Mutating a minibinder against a NUDIX protein

The starting design is a 90-residue minibinder modelled against a NUDIX domain-containing protein from a Candidatus Saccharibacteria bacterium. All structures here, and all judgments of whether binding goes up, down or nowhere, are computed rather than measured.

Target sequence: MSKYPDVPLITWSDKVVGEAQLSVIRELELPARVARVFMLNDDGEILLQKRSGSVNNPGLIDCSADGWVDTTDLSEEGEVGDYLVAARRETQEELGIEVGEKLQVIGHYLLRGAVEIPEWTKLYIAPYDEKTDGEVKPNDEVQEVTWMCPNDVIELSEQQPEVFEPGARLAIQKLNNFLESQNFKINNYN

Starting binder: MRAEVYNEDDNLLILFSNVTKEELDDAELDFVKDFDPEAFGVTTPKQIYATFAYFVMKKLGLDILEIRFDSGKIIRMRLKDGKLSAETFN

Computed backbone of the complex, before any changes:
Amino acid sequence: MSKYPDVPLITWSDKVVGEAQLSVIRELELPARVARVFMLNDDGEILLQKRSGSVNNPGLIDCSADGWVDTTDLSEEGEVGDYLVAARRETQEELGIEVGEKLQVIGHYLLRGAVEIPEWTKLYIAPYDEKTDGEVKPNDEVQEVTWMCPNDVIELSEQQPEVFEPGARLAIQKLNNFLESQNFKINNYN
Amino acid sequence: MRAEVYNEDDNLLILFSNVTKEELDDAELDFVKDFDPEAFGVTTPKQIYATFAYFVMKKLGLDILEIRFDSGKIIRMRLKDGKLSAETFN
Repeated sequence: MSKYPDVPLITWSDKVVGEAQLSVIRELELPARVARVFMLNDDGEILLQKRSGSVNNPGLIDCSADGWVDTTDLSEEGEVGDYLVAARRETQEELGIEVGEKLQVIGHYLLRGAVEIPEWTKLYIAPYDEKTDGEVKPNDEVQEVTWMCPNDVIELSEQQPEVFEPGARLAIQKLNNFLESQNFKINNYN
Repeated sequence: MRAEVYNEDDNLLILFSNVTKEELDDAELDFVKDFDPEAFGVTTPKQIYATFAYFVMKKLGLDILEIRFDSGKIIRMRLKDGKLSAETFN
């Protein structure tokens, strides 16, 4: 029995045309959808997770939350493979946080190389507020979580790229570019 | 009428049922207009043939297609109500 729901079958232009077992996607080396989330606190720090020993890429530093978009991720219109629904689901499952309407897309890109199959990715940010979101509660797939300022994250990703999950490394670069474009108060981060 | 696409390097065979050679050739011409593998960095024949397979299914409305591997693994694709589905079995 498969332990994982089917995933959307997508074109190379990220258009959903159907559904497939993930094993089919892997065998044919076709792209799959990934939702990635960074949470940011009031101090401008980025929440990172460290993957547990029980998952793929154990011990690597990753986004706040992420995962494959699957066919249970239904849009309001009932279409499979909705990125936003997946981002909400993964954040709740991995961190215990209901982000709701706070997610903002900051990137939509195809990641190739360094990953097993091509990843069509939507990257989100959300503000974290302890009063409304409560304590971060990692699940069994997350070894620990850490808040880091953007300068430290970028420096670490450049000095020790091997300690990062490959998709997270690109996502961090995308996040940094976004933050620099918003307000130059963080431009000293370069 | 039955048409086949065989890729020797990846040891796979795609079987198209109820497709004429002319229909398959026309679909191939449309495929190359609609899909630019360099734009997505697609370099392996497996990726190209797999993409072509579901393009043909959608374009021609084929109910079923099989991709068979020398290992004995079979990927079966189905089209129902405009939606593709795909699963694997030995």

The binder's fifth strand pairs with the target's V17 to Q21 stretch through backbone hydrogen bonds. Its second helix and neighboring strands rest against the target helix carrying V24, E27 and L28. Binder residues F35, F40, V42, Q47 and T51 gather around the target's W12. Mutations below are always in the binder, and each mutant is built on the running best.

The first mutant combines F40I and K83R. F40 lies in a loop, against target W12, with its backbone hydrogen-bonded to target R112; K83, on the fifth strand, only brushes target V17. The pair is predicted to be strongly affinity-enhancing and becomes the running best. I40 keeps both contacts and adds target L110, R83 remains peripheral, and binder D34 gains hydrogen bonds to target T11 and W12. A compact, branched side chain may fit better than a ring, though neither mutation is tested alone.

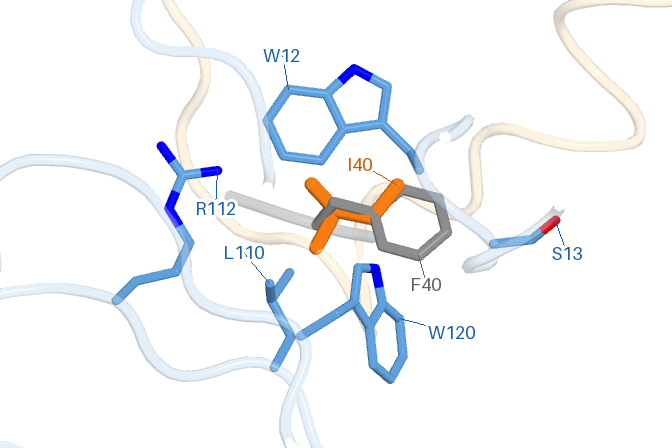
F40I near target W12, L110 and R112, with the old side chain gray, the new one orange and target residues blue. Here and below, any dashes link polar atoms that lie close in one sampled model; the text goes by what most predictions agree on, which may be fewer bonds.

Next come V5E, at a first-strand position with no steady target contact, and E87K, where the fifth strand touches target Q21. With these, predicted affinity falls. K87 still touches Q21 and E5 reaches nothing, while binder D34 loses hydrogen bonds. The mutated residues' contacts don't explain the drop.

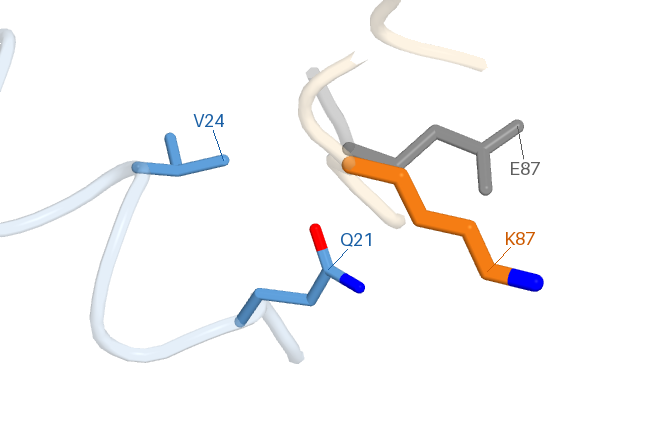
E87K beside target Q21 and V24.

Q47R, A50R, S85D and A86S arrive together. In the second helix, Q47 touches target W12 and hydrogen-bonds to R112 and the E29 backbone, while A50 meets target L28. S85 grazes target E19, and A86 pairs with the target strand, touching A20 and V24. The modelled hold loosens sharply, leaving no reliable binding arrangement. Two long, charged arginines may be too much for this close-fitting helix face.

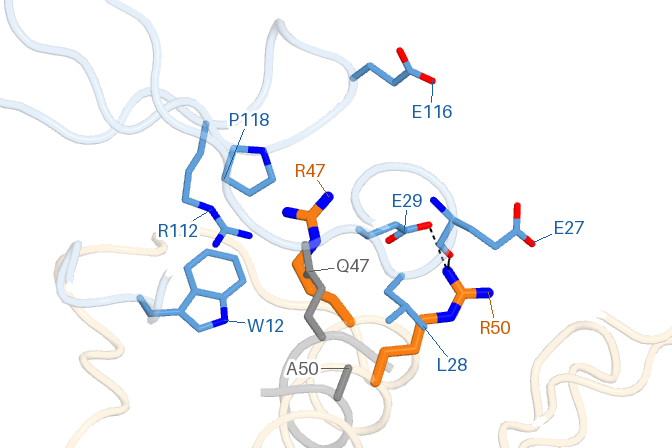
Q47R and A50R with target W12, L28, E29 and R112.

Another mutant carries I40K, K46R, R83N and A86T. I40 contacts target W12 and L110, and K46, in the second helix, engages target E27, L28 and E29. R83 is peripheral and A86 pairs with the target strand. This complex is expected to bind far less tightly than the running best. The binder shifts: K40 loses steady contact, R46 keeps only E29, and N83 finds target D6. T86 touches target V24 and L28 but forfeits its backbone bonds. Both a charge at a hydrophobic site and a branched residue at the strand junction are plausible causes.

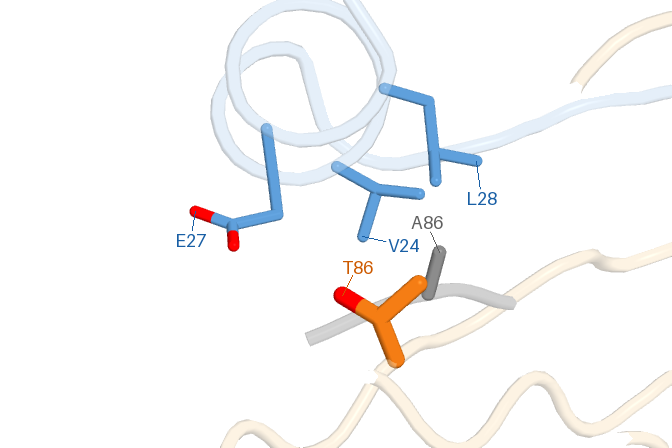
A86T near target V24, E27 and L28, with the old binder laid onto the new pose.

I40A and Q47R change two residues that both touch target W12 and R112. The predicted verdict is severe impairment, and the binder finds no convincing placement. Alanine probably leaves a gap by the tryptophan, while arginine may crowd the site and repel R112.

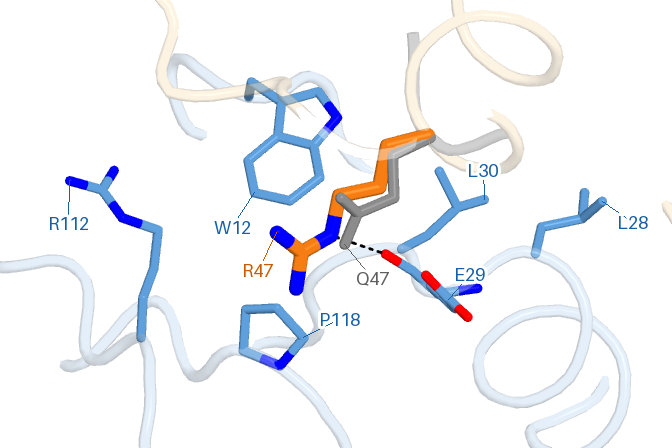
Q47R among target W12, E29 and R112.

The next set is A39M, T51I, I75R and R83Y. A39 and R83 barely reach the target. T51, in the second helix, hydrogen-bonds to target W12, and I75, on the fourth strand, rests on target V24, E27 and L28. The interface is likely far worse than that of the running best, with no dependable model of the complex. Isoleucine cannot make threonine's side-chain hydrogen bond, and arginine brings charge to a largely hydrophobic patch; either could matter.

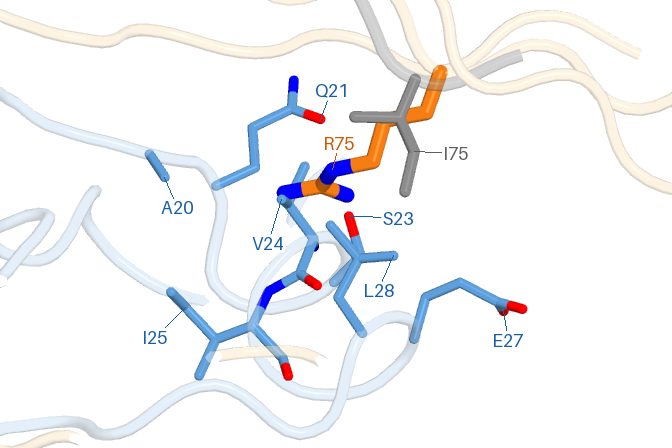
I75R near target V24, E27 and L28, with the variant laid onto the earlier design's pose.

D34Q and K46M alter two charged residues. D34, in the first helix, hydrogen-bonds along target T11 to S13. K46 bonds to the target's E27 backbone and forms a salt bridge with E29. The predicted classification is affinity-reducing. Q34 makes no steady contact, and M46 lies against L28 and E29 without either polar interaction. Methionine has roughly lysine's reach, but seems a poor substitute for its charged tip.

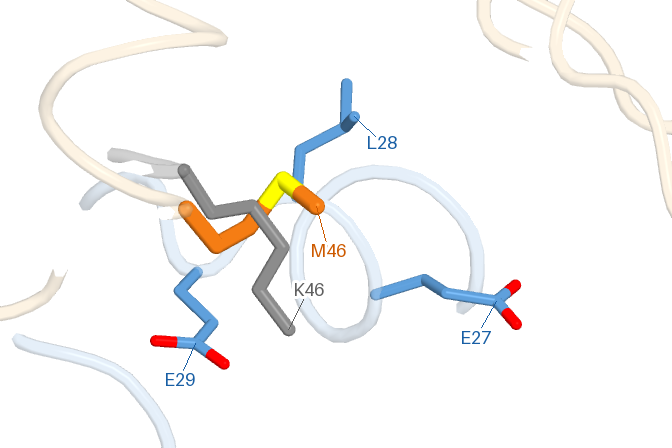
K46M beside target E27, L28 and E29.

Now consider D34F, F35Y, A39M and F55I. D34 bonds to the target's W12 loop, F35 touches W12 itself, A39 skims target L110, and F55 meets target T11. With these four, computed affinity falls steeply. None of the replacements keeps a steady contact, and binder I40, V42 and Q47 lose their hydrogen bonds to target R112. This whole side of the interface appears to come loose.

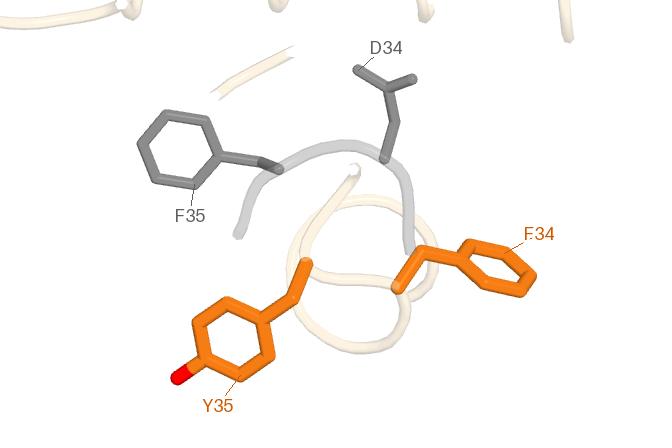
D34F and F35Y, with the old binder laid onto the new pose and no target residue close enough to draw.

I40M, A50R, I67L and A86S span the interface. I40 sits on target W12, A50 and third-strand I67 on target L28, and A86 on target A20 and V24. The predicted hold weakens greatly, and no trustworthy pose emerges. A50R and A86S also appeared together in an earlier mutant without one, which casts suspicion on that pair without separating them.

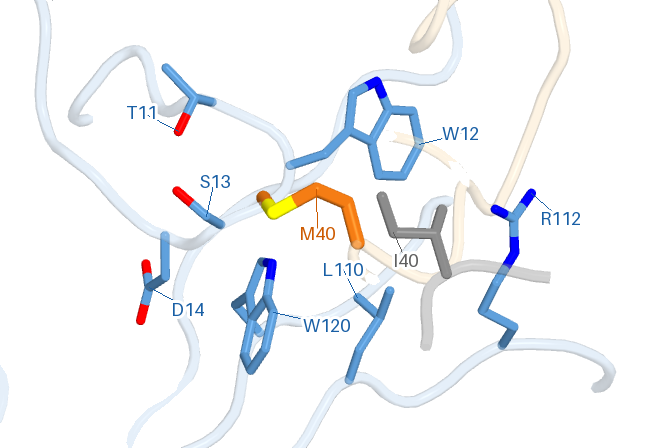
I40M near target W12, L110 and R112, with the variant laid onto the earlier design's pose.

I40Q and Q47D return to the two residues bridging target W12 and R112. The variant is predicted to bind much less tightly, with no clear docking position. Glutamine makes position 40 polar, while aspartate shortens position 47 and removes its side-chain hydrogen-bond donor, which may cost the link to the target's E29 backbone.

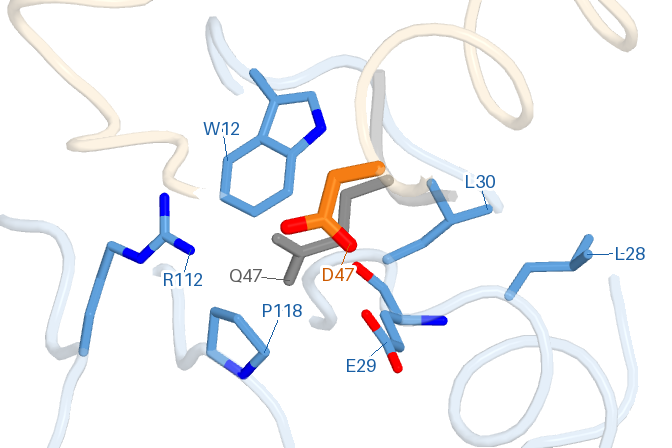
Q47D with target W12, E29 and R112.

Then come E28M, Q47E, L60M and R83K. Binder E28 and L60 have no steady target contact and R83 has little, whereas Q47 engages target W12, E29 and R112. The computed verdict is major impairment, without a credible bound arrangement. Q47E is the natural suspect: glutamate keeps the shape but cannot donate a hydrogen bond to a backbone carbonyl, and it puts negative charge near E29.

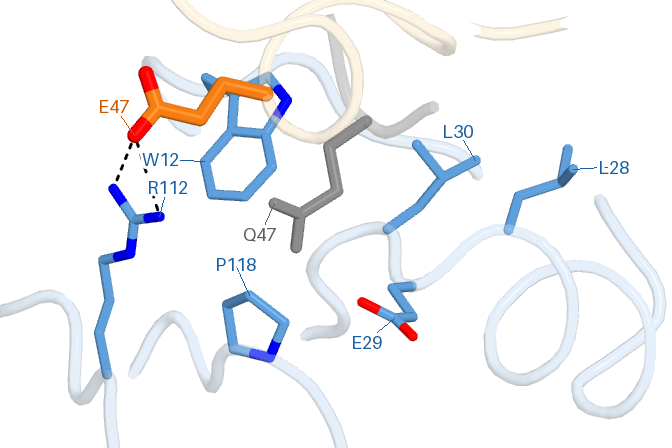
Q47E beside target W12, E29 and R112.

F55E changes a second-helix residue resting on target T11, and K73I a fourth-strand residue salt-bridged to target E27. The modelled interface comes out far worse than the running best's. E55 loses contact and I73 scarcely reaches E27, although binder K46 picks up a salt bridge there. The swaps seem to mismatch both sites, putting charge where a ring packed and removing it beside an acid.

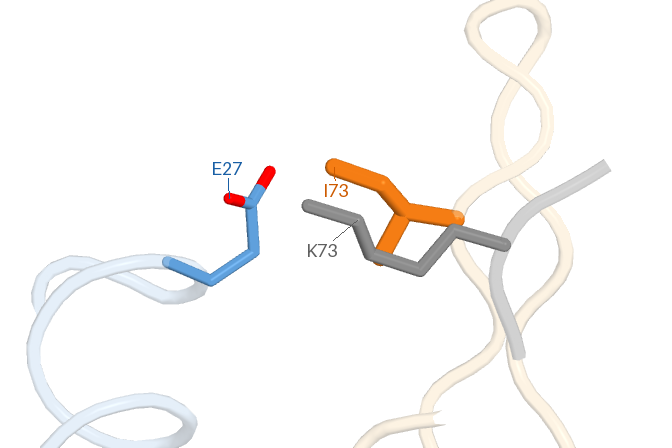
K73I next to target E27.

Another combination is I40Q, Y54F, R83K and E87Q. I40 touches target W12 and L110, and Y54, in the second helix, covers target L9, T11 and V17. R83 sits at the rim, and E87 meets target Q21. The prediction classes this mutant as affinity-reducing. Q40 retains only W12, F54 touches target L9 and L30, K83 forms a salt bridge with target E79, and Q87 stays on Q21. Thinner contact at position 40 may contribute. Since I40Q still permits a pose here, Q47D looks the likelier cause of the earlier collapse.

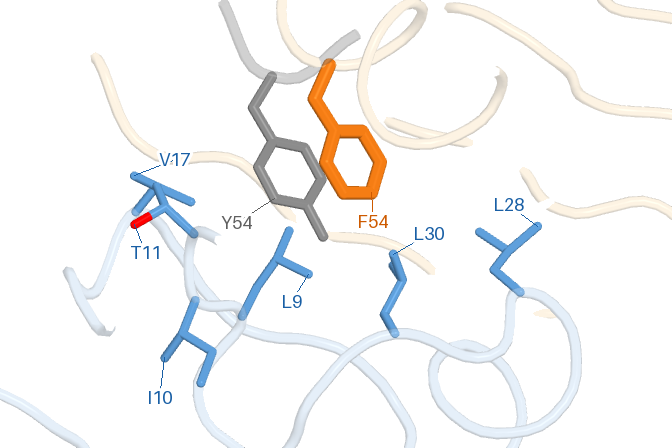
Y54F near target L9, T11, V17 and L30.

I40V and I75T shrink two isoleucines, one against target W12 and L110, the other against target V24, E27 and L28. With both, expected affinity drops. The binder shifts, V40 keeps W12 and its backbone bond to target R112 but loses L110, and T75 only grazes L28. The smaller side chains probably leave these surfaces underfilled.

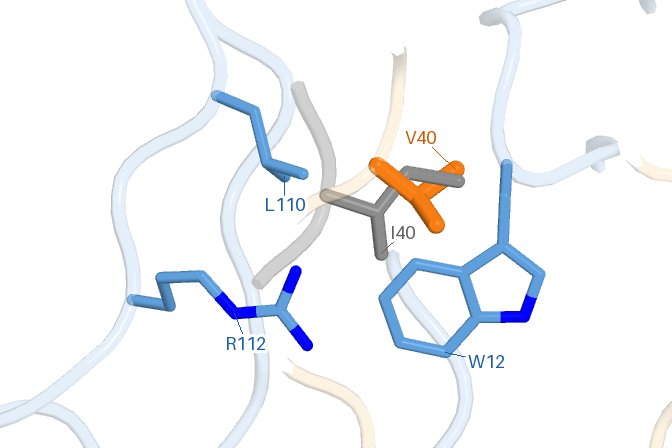
I40V with target W12, L110 and R112.

Y54I, K58F, S85K and E87K come next. Y54 covers target L9, T11 and V17, while K58, one helical turn along, has no steady contact. S85 brushes target E19 and E87 touches target Q21. The predicted hold tightens, and this mutant becomes the running best. I54 keeps L9, F58 now packs against V17, and the lysines make much the same contacts as their predecessors. Sharing this hydrophobic patch between two residues may help, as may positive charge near E19, but no mutation is isolated. Binder D34 loses hydrogen bonds here too, so those are apparently dispensable.

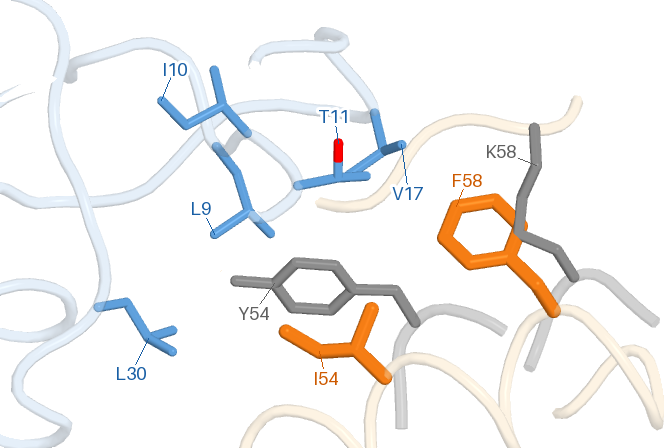
Y54I and K58F near target L9, T11 and V17.

V42F, K46F, F58L and K87E follow. V42 touches target W12, K46 bonds to target E27 and E29, F58 rests on target V17, and K87 on target Q21. This complex is computed to bind far less tightly than the running best. F42, L58 and E87 keep those partners, but F46 hardly meets the target, and binder T88 loses hydrogen bonds to target Q21 and S23. As with methionine, an uncharged residue at 46 seems ill suited to its acidic neighbors.

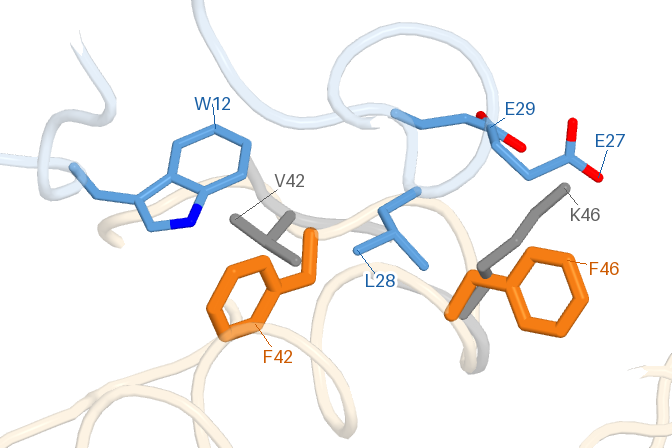
K46F and V42F with target W12, E27, L28 and E29.

N7L and S17P change two binder loop residues that have no steady target contact. The predicted verdict is essentially no change, and the running best stays. Neither replacement engages the target, which fits positions lying outside the interface.

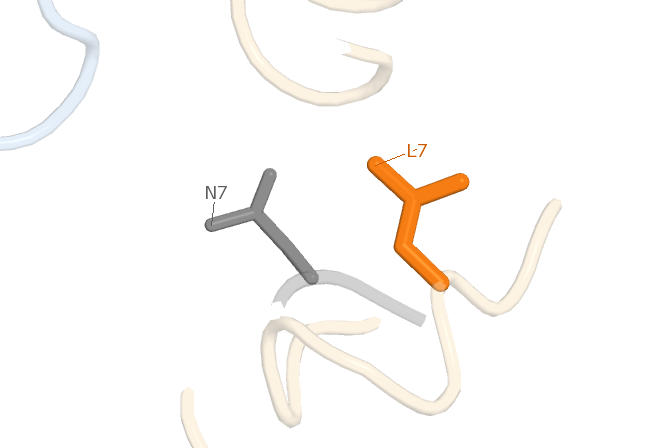
N7L, with the old binder laid onto the new pose and no target residue near enough to draw.

I67M, G82V, K85G and A86L center on the strands. I67 touches target L28, G82 and K85 graze target V17 and E19, and A86 pairs with the target backbone beside A20 and V24. The interface is predicted to be far worse, with no well-defined pose. Leucine may be too bulky at 86, and glycine at 85 may destabilize the pairing strand.

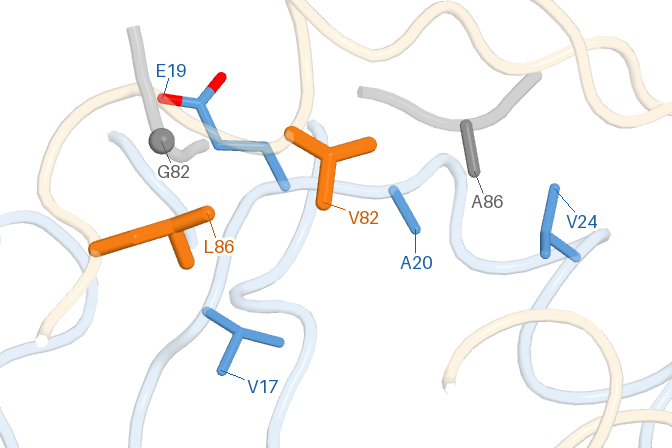
A86L and G82V near target V17, E19, A20 and V24, with the variant laid onto the earlier design's pose.

The best design overall carries F40I, Y54I, K58F, K83R, S85K and E87K. Its interface is confidently modelled, and it is predicted to bind far better than the start.

Final binder: MRAEVYNEDDNLLILFSNVTKEELDDAELDFVKDFDPEAIGVTTPKQIYATFAIFVMFKLGLDILEIRFDSGKIIRMRLKDGRLKAKTFN

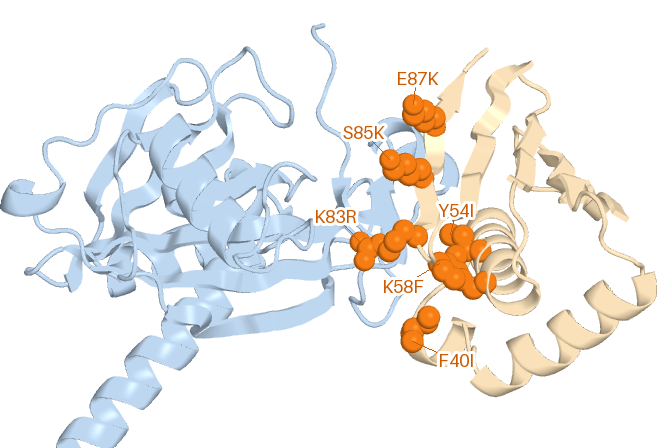
The whole final complex, target pale blue and binder pale orange, with side chains that differ from the start as orange spheres.

For this target, the predictions favor a binder that pairs its backbone with the target's V17 to Q21 stretch through L84, A86 and T88. Position 86 appears to need a small side chain, since every mutant replacing its alanine fares far worse. Around target W12, they favor isoleucine at 40, glutamine at 47 and a hydrogen-bonding threonine at 51.

Hydrophobic binder residues suit the other patches: A50, I67 and I75 against target L28, I54 against L9, and F58 against V17. The binder's lysines at 46 and 73 complement target E29 and E27. The things to avoid are charge at 40, 47, 50 or 75, smaller residues at 40 or 75, extra bulk at 86, and loss of those two lysines. Because the mutations always come in groups, these preferences remain inferences.